# Fitting a nanobody to the helices of YybR

The starting design is a nanobody modelled against the HTH-type transcriptional regulator YybR. All structures and binding effects here are computed, and none come from measurements.

Target sequence: MDLPTPPQQPGTSADCRPISQMLGRIGDKWTIMTITMLLDGPKRFNELRRAIGGISQQMLTRTLRALENDGLVSRRVYPTIPPQVEYSLTTLGKSLAEPLTQLTAWVLQNIAEVERNRSKAADSSVD

Starting nanobody: QVQLQESGGGLVQAGGSLTLSCAVSGLTSSLFAIGWFRQAPGKEREFVAAISLSDGSTYYTDSVKGRFTISRDNAKNTVFLQMNSLKPEDTAVYYCAARPRLGRRISSNEKLYVYWGQGTQVTVSS

The predicted pose of the binder on its target:
């Protein structure tokens, strides 16, 4: 995603790429769903997979790894038999709760209009 | 636009009952939950109860279980909080609020509530 940045000088490093890459990662469907399900507390892998629904084991693994790498999710191993692994939001991850909830509310409120607009665009291209 | 409007607050004697209403307009999806929060003077706002608009699931904070009942009227988009056996400790401004329902549990975390009413005063005299 490109922000409207007016770079006015050659050689000036107003690099939006890290920001655009972060927005791309947190805008991913599985990333949003994973963070959202962890807002209600820590979950084990299979609990999380069931809560999200429709996510493959490989995709959830990838998603959690990326979130750990960004410092949004932490992983804790409990010394039980067998060992139990829990995932939870870090303080940084929890700070996304409000923005993501606002975005979700916007989607819920506007999805019908968005789908109507997509249908109009598809019908126009058939004309 | 979403609007939430509380009504039904007032003064009541300890042991009495009161029903709060939250009129909800502008929601275009049933994938929301409506919650009640309350704030006593000088205290943090606290979760009271919530109901899912999609499946009617209800959730209560421990201090009101057995005394308060949250319910809804789908035809009128109204959520009710029936408050029985009221105590002076229930004195507060009561707010209704709406959040997306994104998982099985309805969290007490007020930051997950997107739309808020203006509040209605409930005063329980001893």
């Amino acid at each position: 995603m490109d922000l409207p940045t007016p770079p006015q000088q050659p050689g000036t490093s107003a690099d939006c790429r890290p920001i655009s890459q972060m927005l791309g990662r947190i805008g991913d469907k599985w990333t949003i769903m994973t963070i959202t399900m962890l807002l209600d507390g820590p979950k084990r892998f299979n609990e999380l997979r069931r809560a999200i629904g429709g996510i493959s084991q490989q995709m959830l693994t990838r998603t959690l790894r990326a979130l750990e790498n960004d410092g949004l999710v932490s992983r804790r191993v409990y010394p039980t038999i067998p060992p139990q692994v829990e995932y939870s939001l870090t303080t940084l991850g929890k700070s996304l709760a409000e923005p993501l909830t606002q975005l979700t509310a916007w989607v819920l409120q506007n999805i019908a209009e968005v789908e109507r607009n997509r249908s109009k665009a598809a019908d126009s291209s058939v004309d | 636009q979403v609007q939430l409007q509380e009504s039904g607050g007032g003064l009541v004697q300890a042991g009495g009952s009161l029903t709060l209403s939250c009129a909800v307009s502008g929601l275009t999806s049933s994938l929301f939950a409506i919650g009640w929060f309350r704030q006593a003077p000088g205290k943090e706002r606290e979760f009271v109860a919530a109901i899912s608009l999609s499946d009617g699931s209800t959730y209560y904070t421990d201090s009101v279980k057995g005394r308060f009942t949250i319910s809804r009227d789908n035809a009128k988009n109204t959520v009710f909080l029936q408050m029985n056996s009221l105590k002076p400790e229930d004195t507060a401004v009561y707010y209704c609020a709406a959040r997306p329902r994104l998982g099985r549990r309805i969290s007490s975390n007020e930051k997950l509530y997107v739309y808020w009413g203006q509040g209605t005063q409930v005063t329980v005299s001893s």

Residues are numbered sequentially along each chain, without an antibody numbering scheme. The binder sits on a mostly helical surface. In CDR1, G26 and T28 hydrogen-bond to the target's Q109, while S29, L31 and F32 gather around its L108. In CDR3, P100, L102, V114 and Y115 lie along the target helix from T101 to A105. The binder's L112 meets the target's L39 and A97, and its R105 and S107 reach the target's D40.

Each trial mutates the parent, meaning the best design so far. Mutations always refer to the binder.

## Trial 1

Imagine the parent with L31V, F32E, R105N and V114T. How would its affinity compare? It is predicted to be far lower, and no reliable binding mode emerges.

In the parent, L31 and F32 cover the target's L108, V114 rests on its T101, Q102 and A105, and R105 hydrogen-bonds to its D40 backbone. A charge at 32 and a hydroxyl at 114 plausibly suit these largely nonpolar contacts poorly, though no single mutation can be blamed.

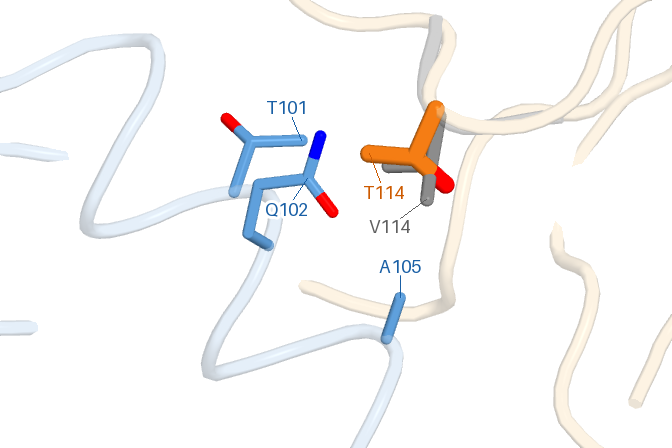
V114T, overlaid on the parent's pose, is shown near T101, Q102 and A105, with the old side chain gray, the new one orange and target residues blue. These views use one predicted model apiece and draw its polar contacts as dashes; the description keeps to bonds found in a majority of the models.

## Trial 2

Is binding stronger or weaker with R99D, L102I and L112P? Much weaker, the prediction says, with the binder's placement uncertain.

R99 only grazes the target's D40, but aspartate there could put two negative charges close together. L102I changes the branching of a side chain resting on the target's T104, and L112P shortens one that reaches its L39 and A97. Any of these might unsettle CDR3.

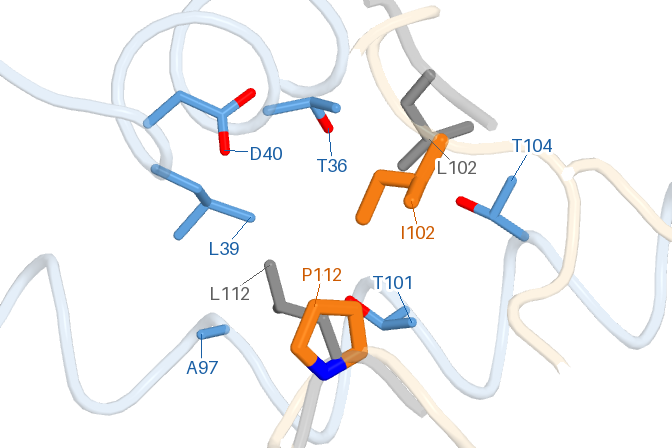
L102I and L112P are overlaid on the parent's pose beside target residues including L39, A97 and T104.

## Trial 3

Can a variant with G26Q, L27N and F32H out-bind the parent? No, it is predicted to fall far short and finds no convincing pose.

G26 bonds to the target's Q109 through its backbone, and L27 brushes the same residue. Replacing glycine may restrict the loop's shape, while histidine offers the target's A105, L108 and Q109 a smaller, more polar ring than F32 does.

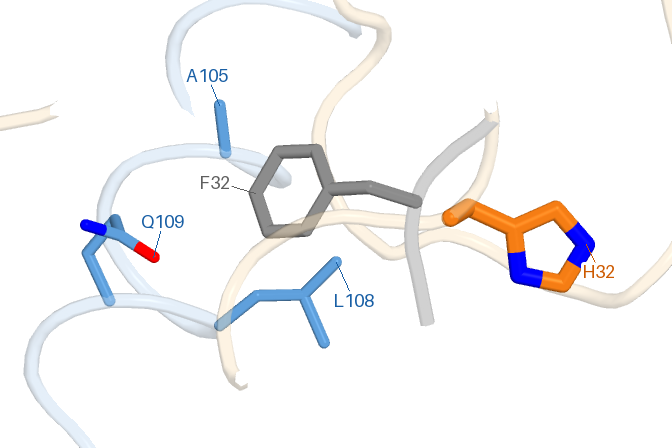
F32H is overlaid on the parent's pose near the target's A105, L108 and Q109.

## Trial 4

Do L31Y, N109Y and V114F cost anything in binding? Yes, the predicted loss is large, and the modelled complex is unreliable.

All three add aromatic bulk. L31 touches the target's L108, and the binder's N109 has no lasting contact. V114 already lies against the target helix, so crowding by phenylalanine is one possible cause.

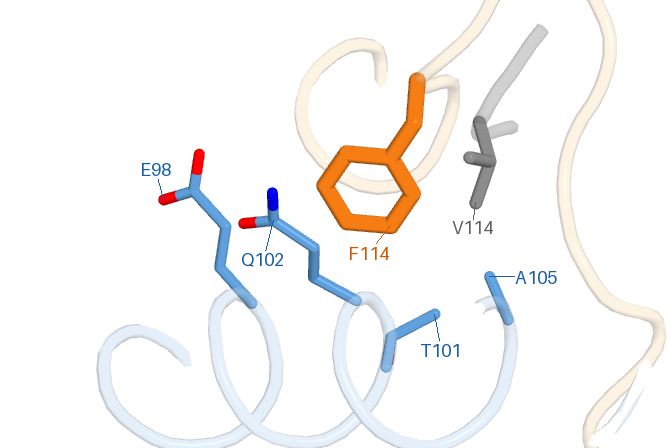
V114F is shown with the target's E98, T101, Q102 and A105.

## Trial 5

Would you expect T28R, F32L and K111R to destabilise the complex? Yes, the prediction is far worse, with no settled arrangement of the partners.

T28R removes a hydroxyl that bonds to the target's Q109, and F32L removes the ring beside its L108. K111R keeps a positive charge on the fringe of the target's E98. That is the mildest change chemically, so suspicion leans toward CDR1.

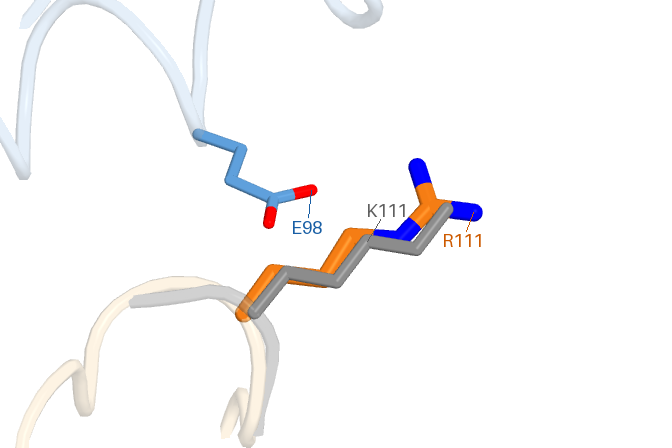
K111R is overlaid on the parent's pose next to the target's E98.

## Trial 6

Picture a binder differing only by G26S and Y115F. Where would its affinity stand? Far below the parent's in the prediction, and its docking is uncertain.

Both changes look modest. Serine can in principle keep G26's backbone bond to the target's Q109, and phenylalanine keeps the ring that Y115 lays on its A105. The contacts do not explain the drop, although glycine's flexibility may matter.

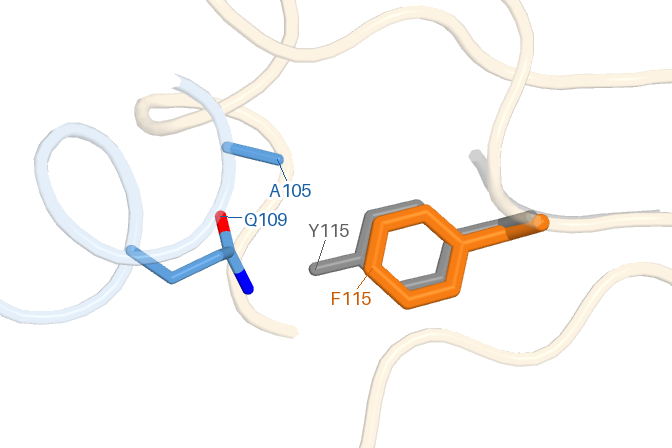
Y115F is overlaid on the parent's pose near the target's A105 and Q109.

## Trial 7

Which word fits binding after T28L, S107G and S108H, stronger or weaker? Stronger, by prediction, and this variant becomes the parent.

L28 gives up threonine's side-chain bonding to the target's Q109, but keeps the backbone bond and packs against that residue. G107 largely withdraws from the target's D40. H108 takes over, pressing against D40 and bonding to it through its backbone, where S108 made no regular contact.

The binder's R104 also gains backbone pairing with the target's A51 and I52, and contact with its G53. This wider CDR3 footprint may contribute to the gain.

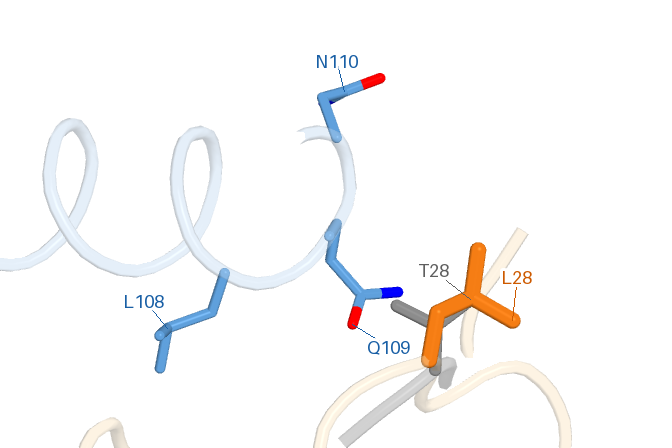
T28L is shown beside the target's L108, Q109 and N110.

## Trial 8

Can L28T, L31G and H108N together beat the new parent? No, predicted binding is weaker.

T28 recovers its hydrogen bonds to the target's Q109, but G31 hardly reaches its L108 and N108 only skims its D40. The binder's P100 also loses the target's L108, and backbone bonds to its A51 and I52 are lost. The restored polar contacts apparently cannot offset these losses.

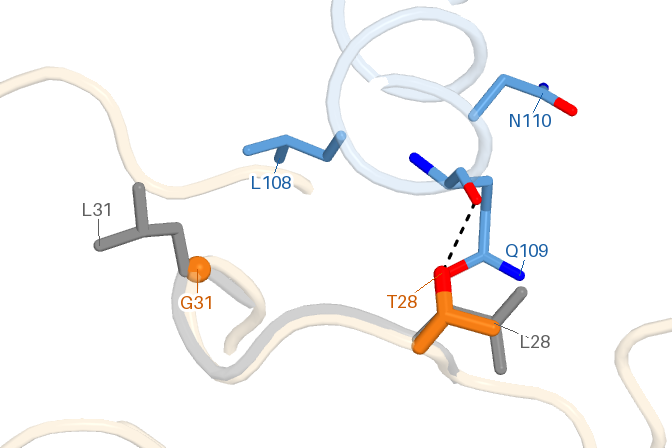
L28T and L31G are shown with the target's L108, Q109 and N110.

## Trial 9

Is there a price in binding for F32W and V114L? Yes, a heavy one is predicted, and no trustworthy pose remains.

Both residues stay hydrophobic but grow. F32 and V114 each touch the target's A105, whose small side chain lets the binder approach closely. Shape may therefore matter here as much as hydrophobicity.

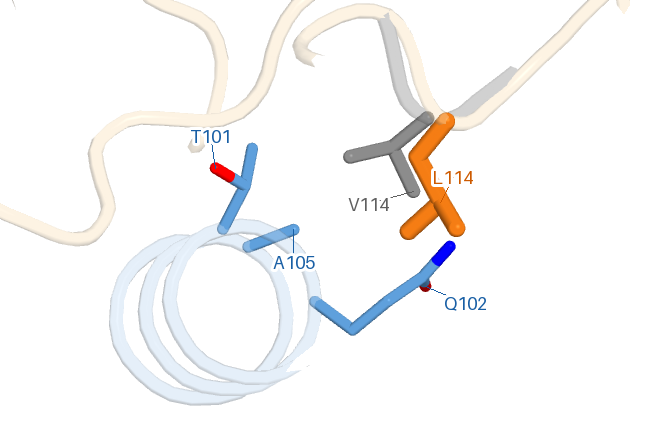
V114L is overlaid on the parent's pose against the target's T101, Q102 and A105.

## Trial 10

Should S29N, L31F, G103N and R104Y make the complex less stable? Yes, it is predicted to be destabilised.

N29 adds a hydrogen bond to the backbone of the target's L108, and F31 keeps leucine's contact there. N103 brushes only the target's A51, where glycine also skirted M33, M37 and I52. Y104 trades backbone pairing with A51 and I52 for packing on the target's T36 and M37.

Meanwhile the binder's F32 loses the target's A105, L102 loses its M33, and R105 loses a backbone bond to its A51. The new contacts seem not to repay these losses.

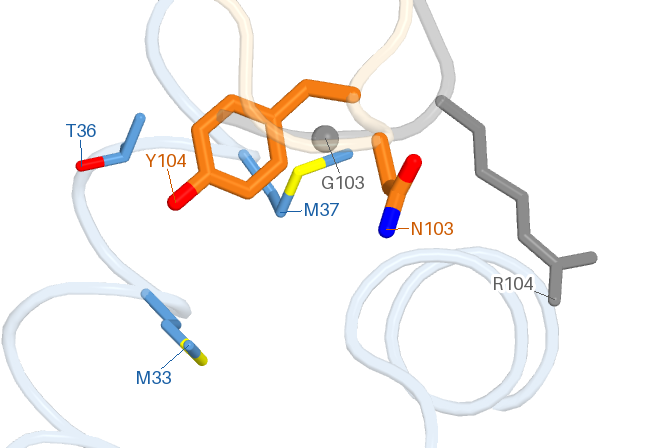
R104Y and G103N are shown near the target's M33, T36 and M37, with the parent overlaid on the new pose.

## Trial 11

Suppose the parent carries F32I, R104K and L112T. What happens to affinity? It is predicted to fall.

K104 preserves arginine's contacts, and T112 still touches the target's T36 and L39, as leucine does in this parent. I32, however, no longer engages the target, and the binder's G26, L28 and S29 lose contacts with the target's L108 or Q109. Although K111 and V114 gain contacts, the pattern suggests that the F32 ring holds CDR1 in place.

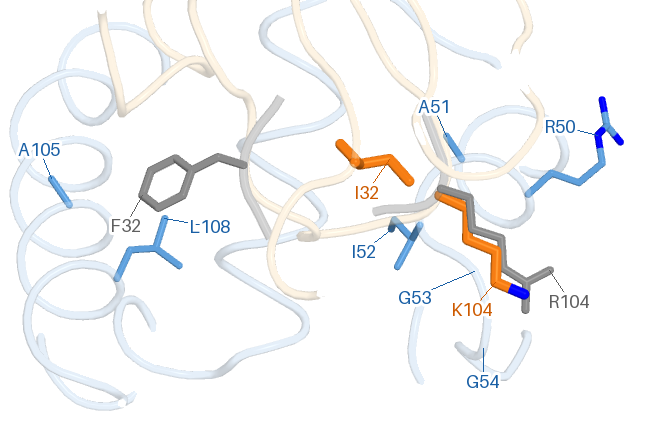
R104K and F32I are shown with target residues including A51, I52, A105 and L108.

## Trial 12

Stronger or weaker: how does a variant with L31Y and K111T bind? The prediction is stronger, so both mutations are carried forward.

Y31 keeps contact with the target's L108, now through a broad ring. T111 settles against the target's L39 and E98, which lysine only brushed, although L102 loses the target's M33. A short side chain that fits may be worth more than a loosely placed charge. L31Y also appears in trial 4, so that result may reflect its companions.

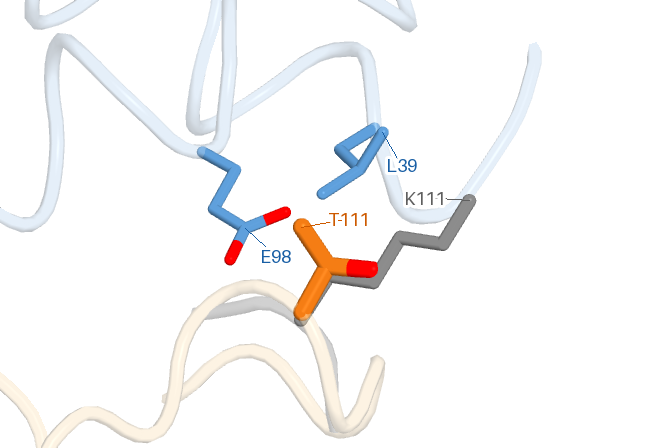
K111T is shown beside the target's L39 and E98.

## Trial 13

Could L28V, S29A, L102N and Y115R outdo this parent? No, the variant is predicted to bind far more weakly, without a dependable pose.

L28V and S29A trim side chains touching the target's Q109 and L108, respectively. L102N puts a polar amide where leucine rests on the target's T104, and Y115R adds charge at the interface's edge. Lost nonpolar packing is a reasonable guess at the cause.

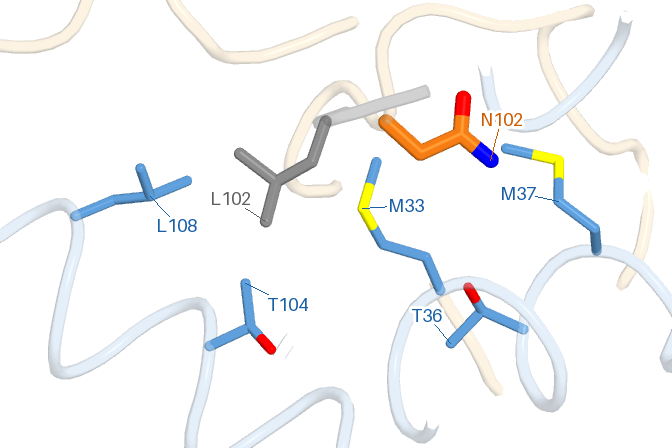
L102N is overlaid on the parent's pose among target residues including M33, T104 and L108.

## Trial 14

Do L112P and V114I give up any binding? Yes, a loss is predicted.

P112 keeps the target's L39 but loses its T36, and I114 keeps its T101 and Q102 but loses A105. The binder's P100, R104 and R105 also shed packing contacts. R99 gains a salt bridge and G107 a backbone bond to the target's D40, yet these appear insufficient. Proline may be reshaping the loop.

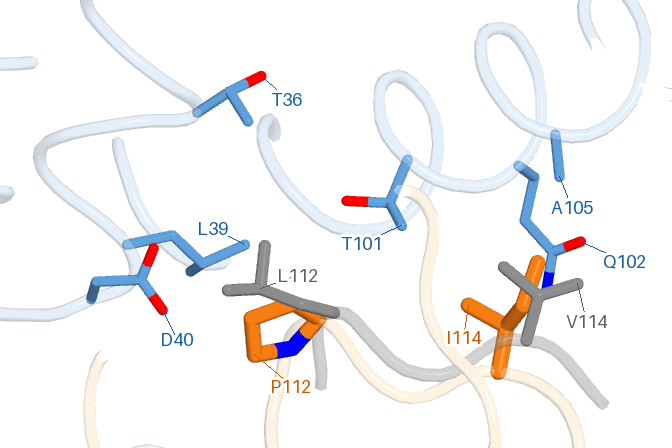
V114I and L112P are shown with target residues including T36, L39, T101 and A105.

## Trial 15

Would R104L, R105P, I106L and V114I destabilise the complex? No, it is predicted to be stabilised, and all four are kept.

L104 exchanges arginine's backbone bond to the target's A51, and its contact with G53, for packing on M33, T36, M37 and I52. P105 retains the target's A51 and adds M37. Covering this hydrophobic patch is a likely source of the gain, even as P100 loses the target's L108.

Position 106 stays clear of the target. I114 keeps all of valine's contacts, which points toward L112P as the problem in trial 14.

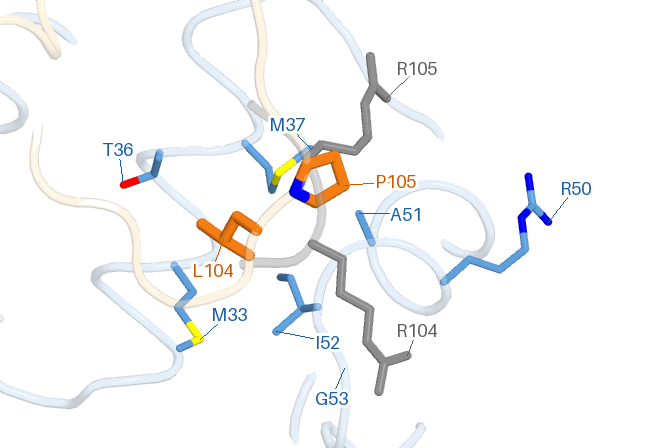
R104L and R105P are shown with target residues including M33, T36, M37, A51 and I52.

## What this target wants

The trial 15 variant is the best overall, predicted to bind far better than the start and with a confidently modelled interface. It combines the mutations of trials 7, 12 and 15.

Final nanobody: QVQLQESGGGLVQAGGSLTLSCAVSGLLSSYFAIGWFRQAPGKEREFVAAISLSDGSTYYTDSVKGRFTISRDNAKNTVFLQMNSLKPEDTAVYYCAARPRLGLPLGHNETLYIYWGQGTQVTVSS

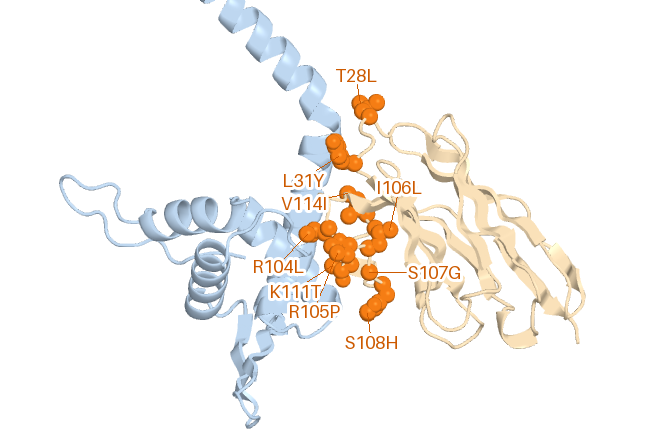
The final complex shows the target in pale blue and the binder in pale orange, with side chains that differ from the start as orange spheres.

Because mutations arrive in groups, these preferences are inferences. Around the target's L108 and Q109, the predictions favor a CDR1 with glycine at 26, leucine at 28, tyrosine at 31 and phenylalanine at 32. Every variant replacing F32 fares worse.

Along the target's T101 to A105, they favor compact nonpolar CDR3 side chains: P100, L102, and valine or isoleucine at 114. They also favor the binder's L104 and P105 on the hydrophobic patch around the target's M33, M37 and I52. Near the target's L39 and D40, the binder's H108 and N109 supply hydrogen bonds and L112 supplies packing, with T111 against the target's E98.

The predictions argue against glycine at 31, proline at 112, a polar or aromatic residue at 114, and extra hydrogen bonds or salt bridges gained at the expense of close packing.